User: The target is UPF0148 protein APE_0207 from Aeropyrum pernix: MGGEGPGSDDIVKKMAQLMMQGAVMLDKTCPADGLPLFKLKTGDVVCPVHGKVVIVASDEEARDVEVEEIIREVRYRAARNVMKGLEEDNVDTVSKWLGVLETAERILAIRRGSRQGQGSVRGEGRESK

The starting antibody Fv, numbered sequentially along each chain, is: VH: QVQLVQSGAEVKKPGASVKVSCKASGYTFTLYIMNWVRQAPRQGLEWMGMIIPGINITRYAQKFKDRVTMTRDTSTSTVYMELSSLRSEDTAVYYCARVKPSPDEPATFDYWGQGTLVTVSS VL: DIVMTQTPLSLSVTPGQPASISCRSSESLLYVRFGAALYWYLHKPGQPPQLLIYLASNRASGVPDRFSGSGSGTDFTLKISRVEAEDVGVYYCMQTSTMPQTFGGGTKVEIK

Predicted complex (target, then binder):
Amino acid sequence: MGGEGPGSDDIVKKMAQLMMQGAVMLDKTCPADGLPLFKLKTGDVVCPVHGKVVIVASDEEARDVEVEEIIREVRYRAARNVMKGLEEDNVDTVSKWLGVLETAERILAIRRGSRQGQGSVRGEGRESK
Amino acid sequence: QVQLVQSGAEVKKPGASVKVSCKASGYTFTLYIMNWVRQAPRQGLEWMGMIIPGINITRYAQKFKDRVTMTRDTSTSTVYMELSSLRSEDTAVYYCARVKPSPDEPATFDYWGQGTLVTVSS
Amino acid sequence: DIVMTQTPLSLSVTPGQPASISCRSSESLLYVRFGAALYWYLHKPGQPPQLLIYLASNRASGVPDRFSGSGSGTDFTLKISRVEAEDVGVYYCMQTSTMPQTFGGGTKVEIK
Repeated sequence: MGGEGPGSDDIVKKMAQLMMQGAVMLDKTCPADGLPLFKLKTGDVVCPVHGKVVIVASDEEARDVEVEEIIREVRYRAARNVMKGLEEDNVDTVSKWLGVLETAERILAIRRGSRQGQGSVRGEGRESK
Repeated sequence: QVQLVQSGAEVKKPGASVKVSCKASGYTFTLYIMNWVRQAPRQGLEWMGMIIPGINITRYAQKFKDRVTMTRDTSTSTVYMELSSLRSEDTAVYYCARVKPSPDEPATFDYWGQGTLVTVSS
Repeated sequence: DIVMTQTPLSLSVTPGQPASISCRSSESLLYVRFGAALYWYLHKPGQPPQLLIYLASNRASGVPDRFSGSGSGTDFTLKISRVEAEDVGVYYCMQTSTMPQTFGGGTKVEIK
């Protein structure tokens, strides 16, 4: 029983899996769990447990990132609910959630356009040597 | 229950090397991160590096990168820190300290070894 | 490396009076949703360091509520509302955002 939780065993294995998949372990760490962050071949910086993370310079920038994350989650859930509506042959459910999906995509597109000149300084984890 | 027991004090001459051991018990050795931290007399704490024994990954502070090697023996649940080309300013108490990677709790140094005094006398 | 600058170097405090310790990092320690990767430890001779505050503002389990942490980005403060004899020791801030993890230089707290 030792004091290990199920998450400890899985976490070390997740780190090994990321390394085997070609992810590069960075010298940045996740503030919530202290694990090394990893840069994926896609360019994303992830915590093995918490997924994608974003390092920012200010609280204002942090809030802007959080709003975008919420909208991305809405987009994801709307797409899933469209699938549920299709499984049930419910055209009203499909139509409603397609509308939500479209709104989320439009909001994200607007935000990308408005911050293009600022995104180059947005926090990315630095690679560990 | 959890214990980190370090090897005894050592006296070394400048230019020599020292290898400090840290034997872990009371937990599954391969599921945690082991760190080395030192404290020179009348000075603050200094992180030297870490090892993840389960996958044999190390990271070293740049200051020590050319002189430190951290290894482990999973059959004895022991980590080792070897520091070479010793100087008088390497005189310090050297600690091993455990970090539990957990999705639900902050990562902190939750258990420490008793410390190993290494004296480098010229 | 991230440099952690801690002030003052020492405090001599009348029992029952407040104490305040400042810590500044050379880089932002701020992460979206998680707060800042900034920790406060108390180190007493002959004992391992004791965690007081994690993620800048959260008290560790068993730590009295007279200890509080605050700050964001690069500037952080540890406050002790009423210093007691058991609070004597050297206080360190530590960042865990970037390896090497680095400590502040320490603040020695003493009772007058």

Reply: Every structure and outcome here is a computed prediction, with no experimental confirmation.

User: What does VL F34Y do in the first trial?

Reply: Predicted affinity is about unchanged. Tyrosine keeps phenylalanine's contacts with target Pro31, Ala32 and His50 but loses Val53. The added hydroxyl finds no hydrogen-bond partner, and the starting design remains the current lead.

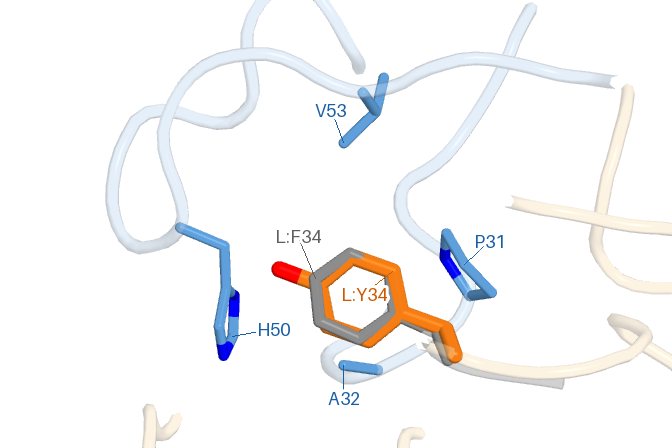
VL F34Y near target Pro31, Ala32, His50 and Val53, with the old side chain gray, the new one orange and target residues blue. Dashes in these pictures mark polar contacts in a single prediction; the description keeps to bonds found in a majority of the models.

User: What about VH L31D with VL R33N and T98E?

Reply: The variant is expected to bind about as well and is not kept. In the current lead, VH Leu31 touches target Ser8 and Asp9, VL Arg33 forms a salt bridge with target Glu69, and VL Thr98 hydrogen-bonds to target Lys28. The new pose is too uncertain to show what replaces these contacts.

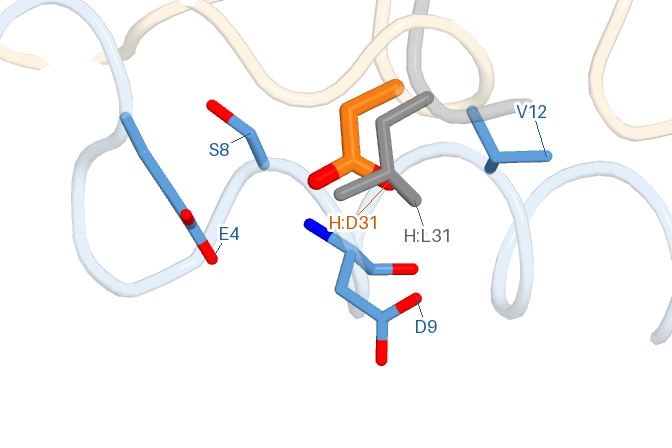
VH L31D beside target Glu4, Ser8, Asp9 and Val12.

User: And VH I52V with VL Y31N?

Reply: Predicted affinity decreases, so both are dropped. VH Ile52 rests against target Met15, while VL Tyr31 covers target Pro31 and Ile55 and hydrogen-bonds to the Thr29 backbone. Smaller side chains plausibly sacrifice packing, though the variant cannot be placed reliably.

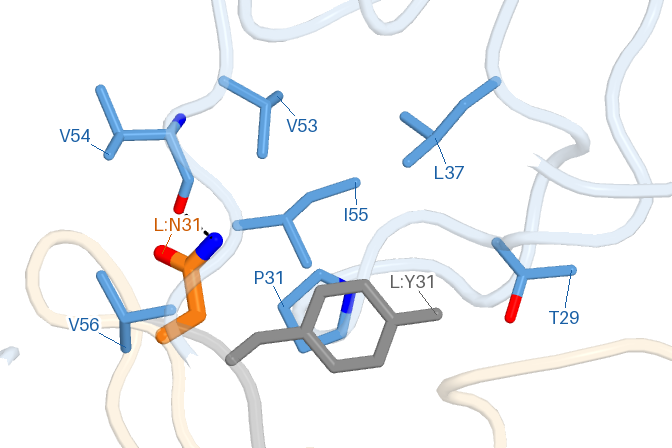
VL Y31N with target Thr29, Pro31 and Ile55.

User: How do VH L31D, VH P103Y and VL M99L fare?

Reply: Predicted binding holds level, and the current lead stays. VH Tyr103 keeps proline's contact with target Val49 and adds Gly5, Pro6 and Ile11. However, VH Asp31 sits near the similarly charged target Asp9, and VL Leu99 loses methionine's contact with target Pro36. Gains and costs may cancel.

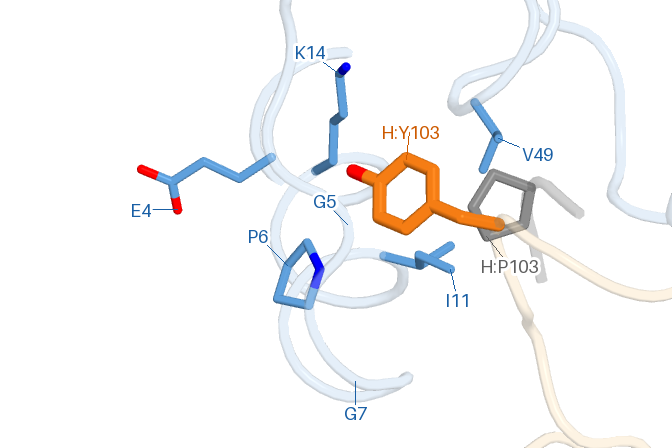
VH P103Y among target Gly5, Pro6, Ile11 and Val49.

User: What happens with VH I55L and VL R33A?

Reply: The pair is predicted to destabilize the complex and is discarded. VH Ile55 touches target Val12, and VL Arg33 lies against target Glu66 while pairing with Glu69. Alanine cannot make that salt bridge, but the earlier combination containing R33N holds level without arginine, so the leucine may matter too. No dependable pose settles it.

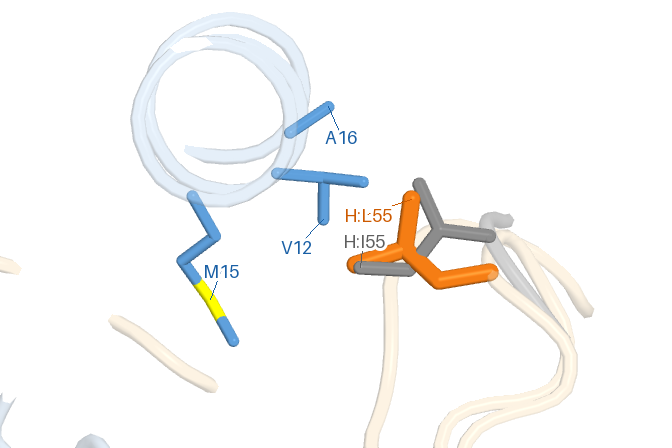
VH I55L near target Val12, Met15 and Ala16.

User: What about VH L31D, K100S and P101Y?

Reply: Predicted affinity increases, making this the current lead. VH Asp31 still touches target Ser8 and Asp9, while VH Ser100 gives up lysine's hydrogen bond to the target Gly3 backbone. VH Tyr101 retains target Ile11 and trades Leu35 for Asp33, and VH Ile33 picks up target Leu35. The loops may fit better together, but no substitution can be credited alone.

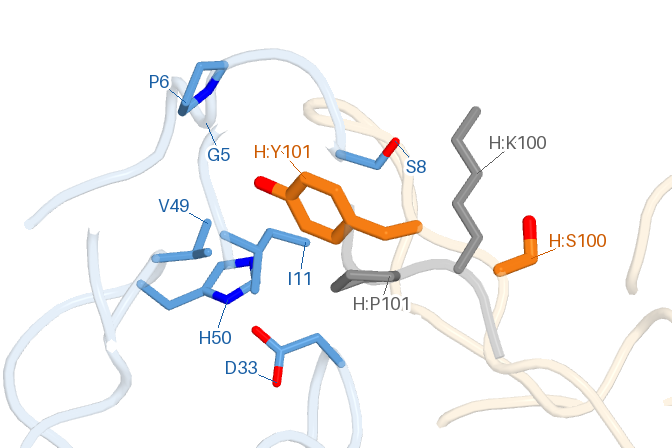
VH P101Y and K100S with target Gly5, Pro6, Ile11 and Asp33.

User: And VH A107G with VL M99L?

Reply: Modelled affinity hardly moves, so neither is adopted. VH Ala107 touches target Asp33 and shares a backbone hydrogen bond with Ala32, whereas glycine only grazes that loop. VL Leu99 preserves the backbone bond to target Asp27 but again loses Pro36. New VH contacts with target Gly3 and Glu4 may compensate.

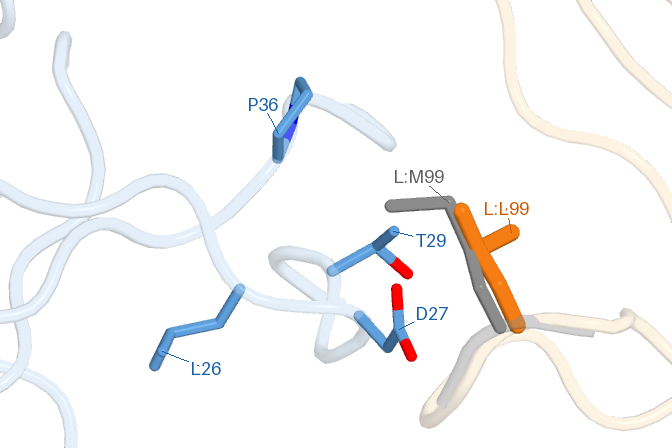
VL M99L beside target Asp27, Thr29 and Pro36.

User: What if VL M99L comes with VL T96G?

Reply: This is expected to be a stronger binder and becomes the current lead. Both positions keep their backbone hydrogen bonds, VL Gly96 to target Thr29 and VL Leu99 to target Asp27. Elsewhere, VH Arg59 gains a salt bridge with target Asp27, and VH Tyr101 reaches target Pro6. Removing threonine's branched side chain may let the loop settle, although glycine is not tested alone.

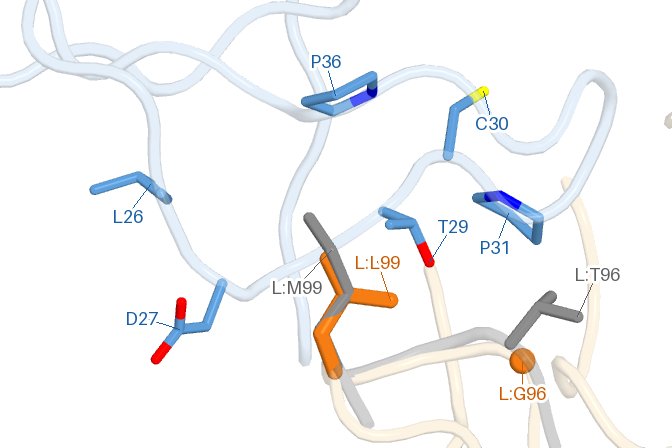
VL M99L and T96G with target Asp27, Thr29 and Pro36.

User: What does VH I57L do by itself?

Reply: It is predicted to stabilize the complex and joins the current lead. Isoleucine rests on target Met25, whereas leucine only brushes Met15 and Pro36, so local contacts do not explain the gain. A shifted pose may: VH Asp31, Pro106 and Ala107 now meet target Gly5, Ala32 and Pro31, respectively.

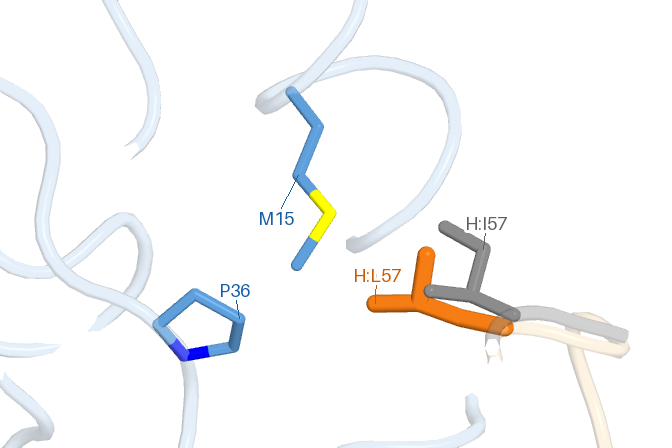
VH I57L near target Met15 and Pro36, with the old binder laid onto the new pose.

User: How about VH D31Q with VL Y31I?

Reply: Predicted affinity decreases sharply, and the current lead stands. VL Ile31 keeps target Pro31 but loses tyrosine's packing against Val53 and Ile55 and its hydrogen bond to the Thr29 backbone. VH Gln31 bonds to the backbone of target Asp9 and Ile11 instead of Gly3 and Gly7. Both trials replacing VL Tyr31 fare worse, suggesting its ring and hydroxyl matter, though neither isolates it.

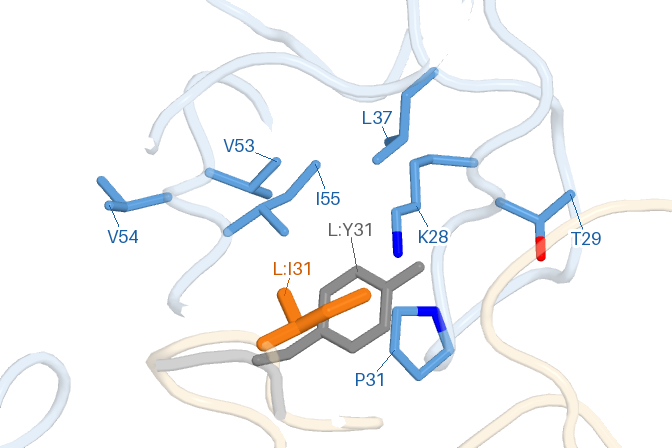
VL Y31I with target Thr29, Pro31, Val53 and Ile55.

User: And VH V99K with VL S28F?

Reply: The result is expected to be a weaker binder and is set aside. VL Phe28 spreads over target Val56 through Asp59 but forfeits serine's hydrogen bond to the Val56 backbone. VH Lys99, like valine, scarcely reaches target Asp33. The cost could come from the lost bond or from accommodating a long, charged side chain.

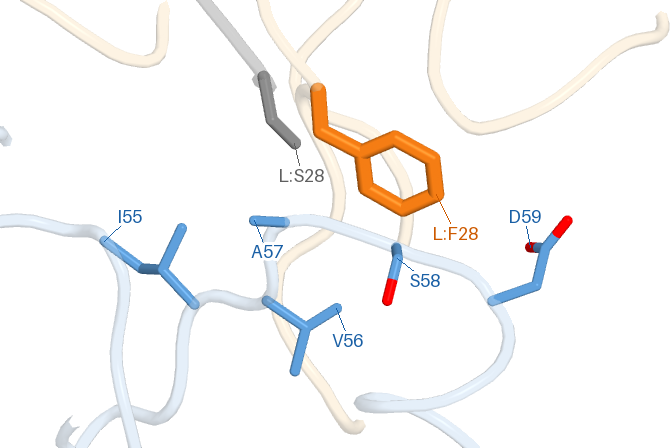
VL S28F beside target Val56, Ala57, Ser58 and Asp59.

User: What follows from VH D31Q and VL V32Y?

Reply: Together they are predicted to destabilize the complex, so neither is kept. VL Tyr32 holds the backbone bond to target Val54 and the helix contacts at Ala62, Val65 and Glu66, but loses Val56. VH Gln31 touches target Pro6 and Gly7 without aspartate's hydrogen bonds. Compact valine may fit better, or the glutamine may be responsible.

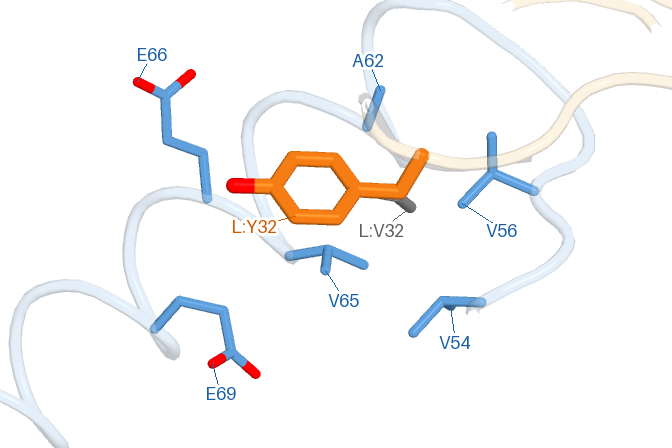
VL V32Y among target Val54, Val56, Ala62, Val65 and Glu66.

User: What about VH Y32L and I55L?

Reply: Predicted affinity probably decreases, leaving the current lead in place. VH Tyr32 only skims target Met1, and leucine there makes no lasting contact. VH Leu55 touches target Val12 and Met15 just as isoleucine does. These contacts explain little, though packing against target Gly5 and Pro6 is lost elsewhere.

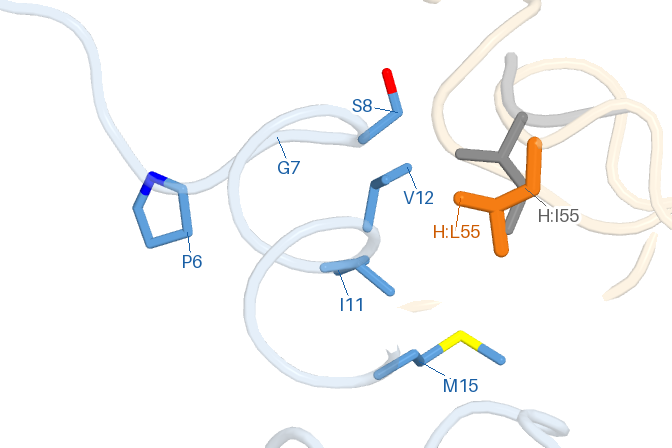
VH I55L with target Ile11, Val12 and Met15.

User: And VH I52R?

Reply: Expected binding stays much the same, and arginine is not adopted. Isoleucine lightly touches target Pro6, Gly7 and Leu35, and arginine is similarly loose beside Ser8, Ile11 and Leu35. That slack may explain why such different side chains are tolerated.

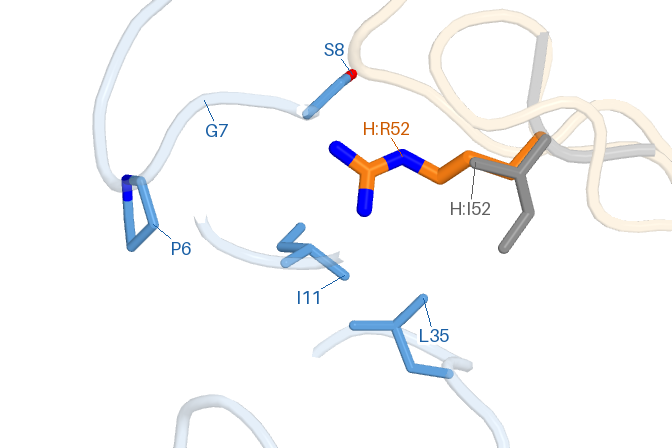
VH I52R near target Pro6, Gly7, Ser8, Ile11 and Leu35.

User: What does the reversal VH Y101P do?

Reply: It leaves predicted affinity about level, so the current lead keeps tyrosine. Proline retains target Asp33 but loses Met1, Gly5 and Pro6, while other VH residues pick up target Met1 and Gly2. The tyrosine therefore appears dispensable in this background.

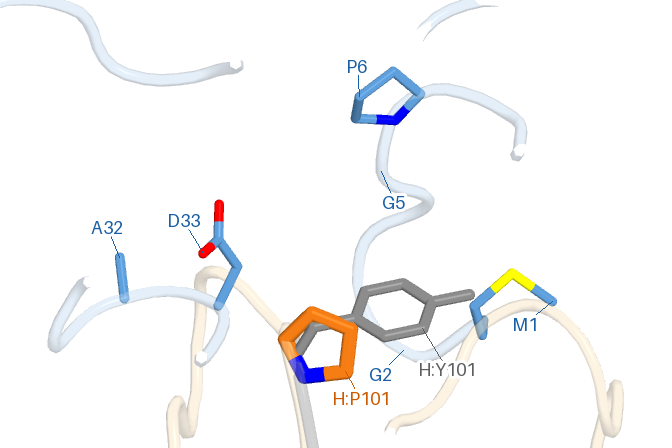
VH Y101P with target Met1, Gly5, Pro6 and Asp33.

User: Which design is best overall?

Reply: The current lead, carrying VH L31D, I57L, K100S and P101Y with VL T96G and M99L. It is expected to be a far stronger binder than the start, with moderate confidence in its modelled interface.

Its sequence is: VH: QVQLVQSGAEVKKPGASVKVSCKASGYTFTDYIMNWVRQAPRQGLEWMGMIIPGINLTRYAQKFKDRVTMTRDTSTSTVYMELSSLRSEDTAVYYCARVSYSPDEPATFDYWGQGTLVTVSS VL: DIVMTQTPLSLSVTPGQPASISCRSSESLLYVRFGAALYWYLHKPGQPPQLLIYLASNRASGVPDRFSGSGSGTDFTLKISRVEAEDVGVYYCMQGSTLPQTFGGGTKVEIK

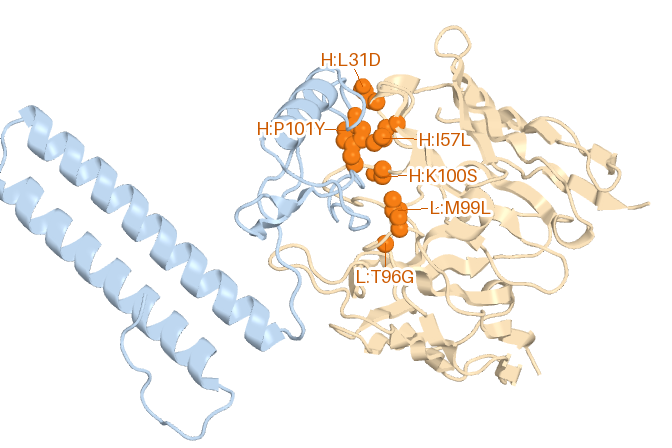
The final complex, with the target pale blue, the binder pale orange and side chains that differ from the start as orange spheres.

User: What does this target want from a binder?

Reply: The predictions favor backbone pairing with its loops: VL Leu30 and Val32 with target Val56 and Val54, and VL Gly96, Ser97 and Leu99 with target Thr29 and Asp27. Around these, they appear to favor a small hydrogen-bonding residue at VL 28, tyrosine at VL 31, a compact hydrophobe at VL 32 and either tested aromatic at VL 34. Complementary charges pair VL Glu27, VL Arg33 and VH Arg59 with target Lys28, Glu69 and Asp27.

On VH, leucine at 57 is the only predicted gain shown in isolation. Asp31 and Ile55 seem worth keeping, while positions 52 and 101 tolerate the alternatives tried. The predictions discourage shrinking VL Tyr31, putting large aromatics at VL 28 or 32, and using VH Gln31, Leu55 or Lys99, although each warning rests on combined substitutions.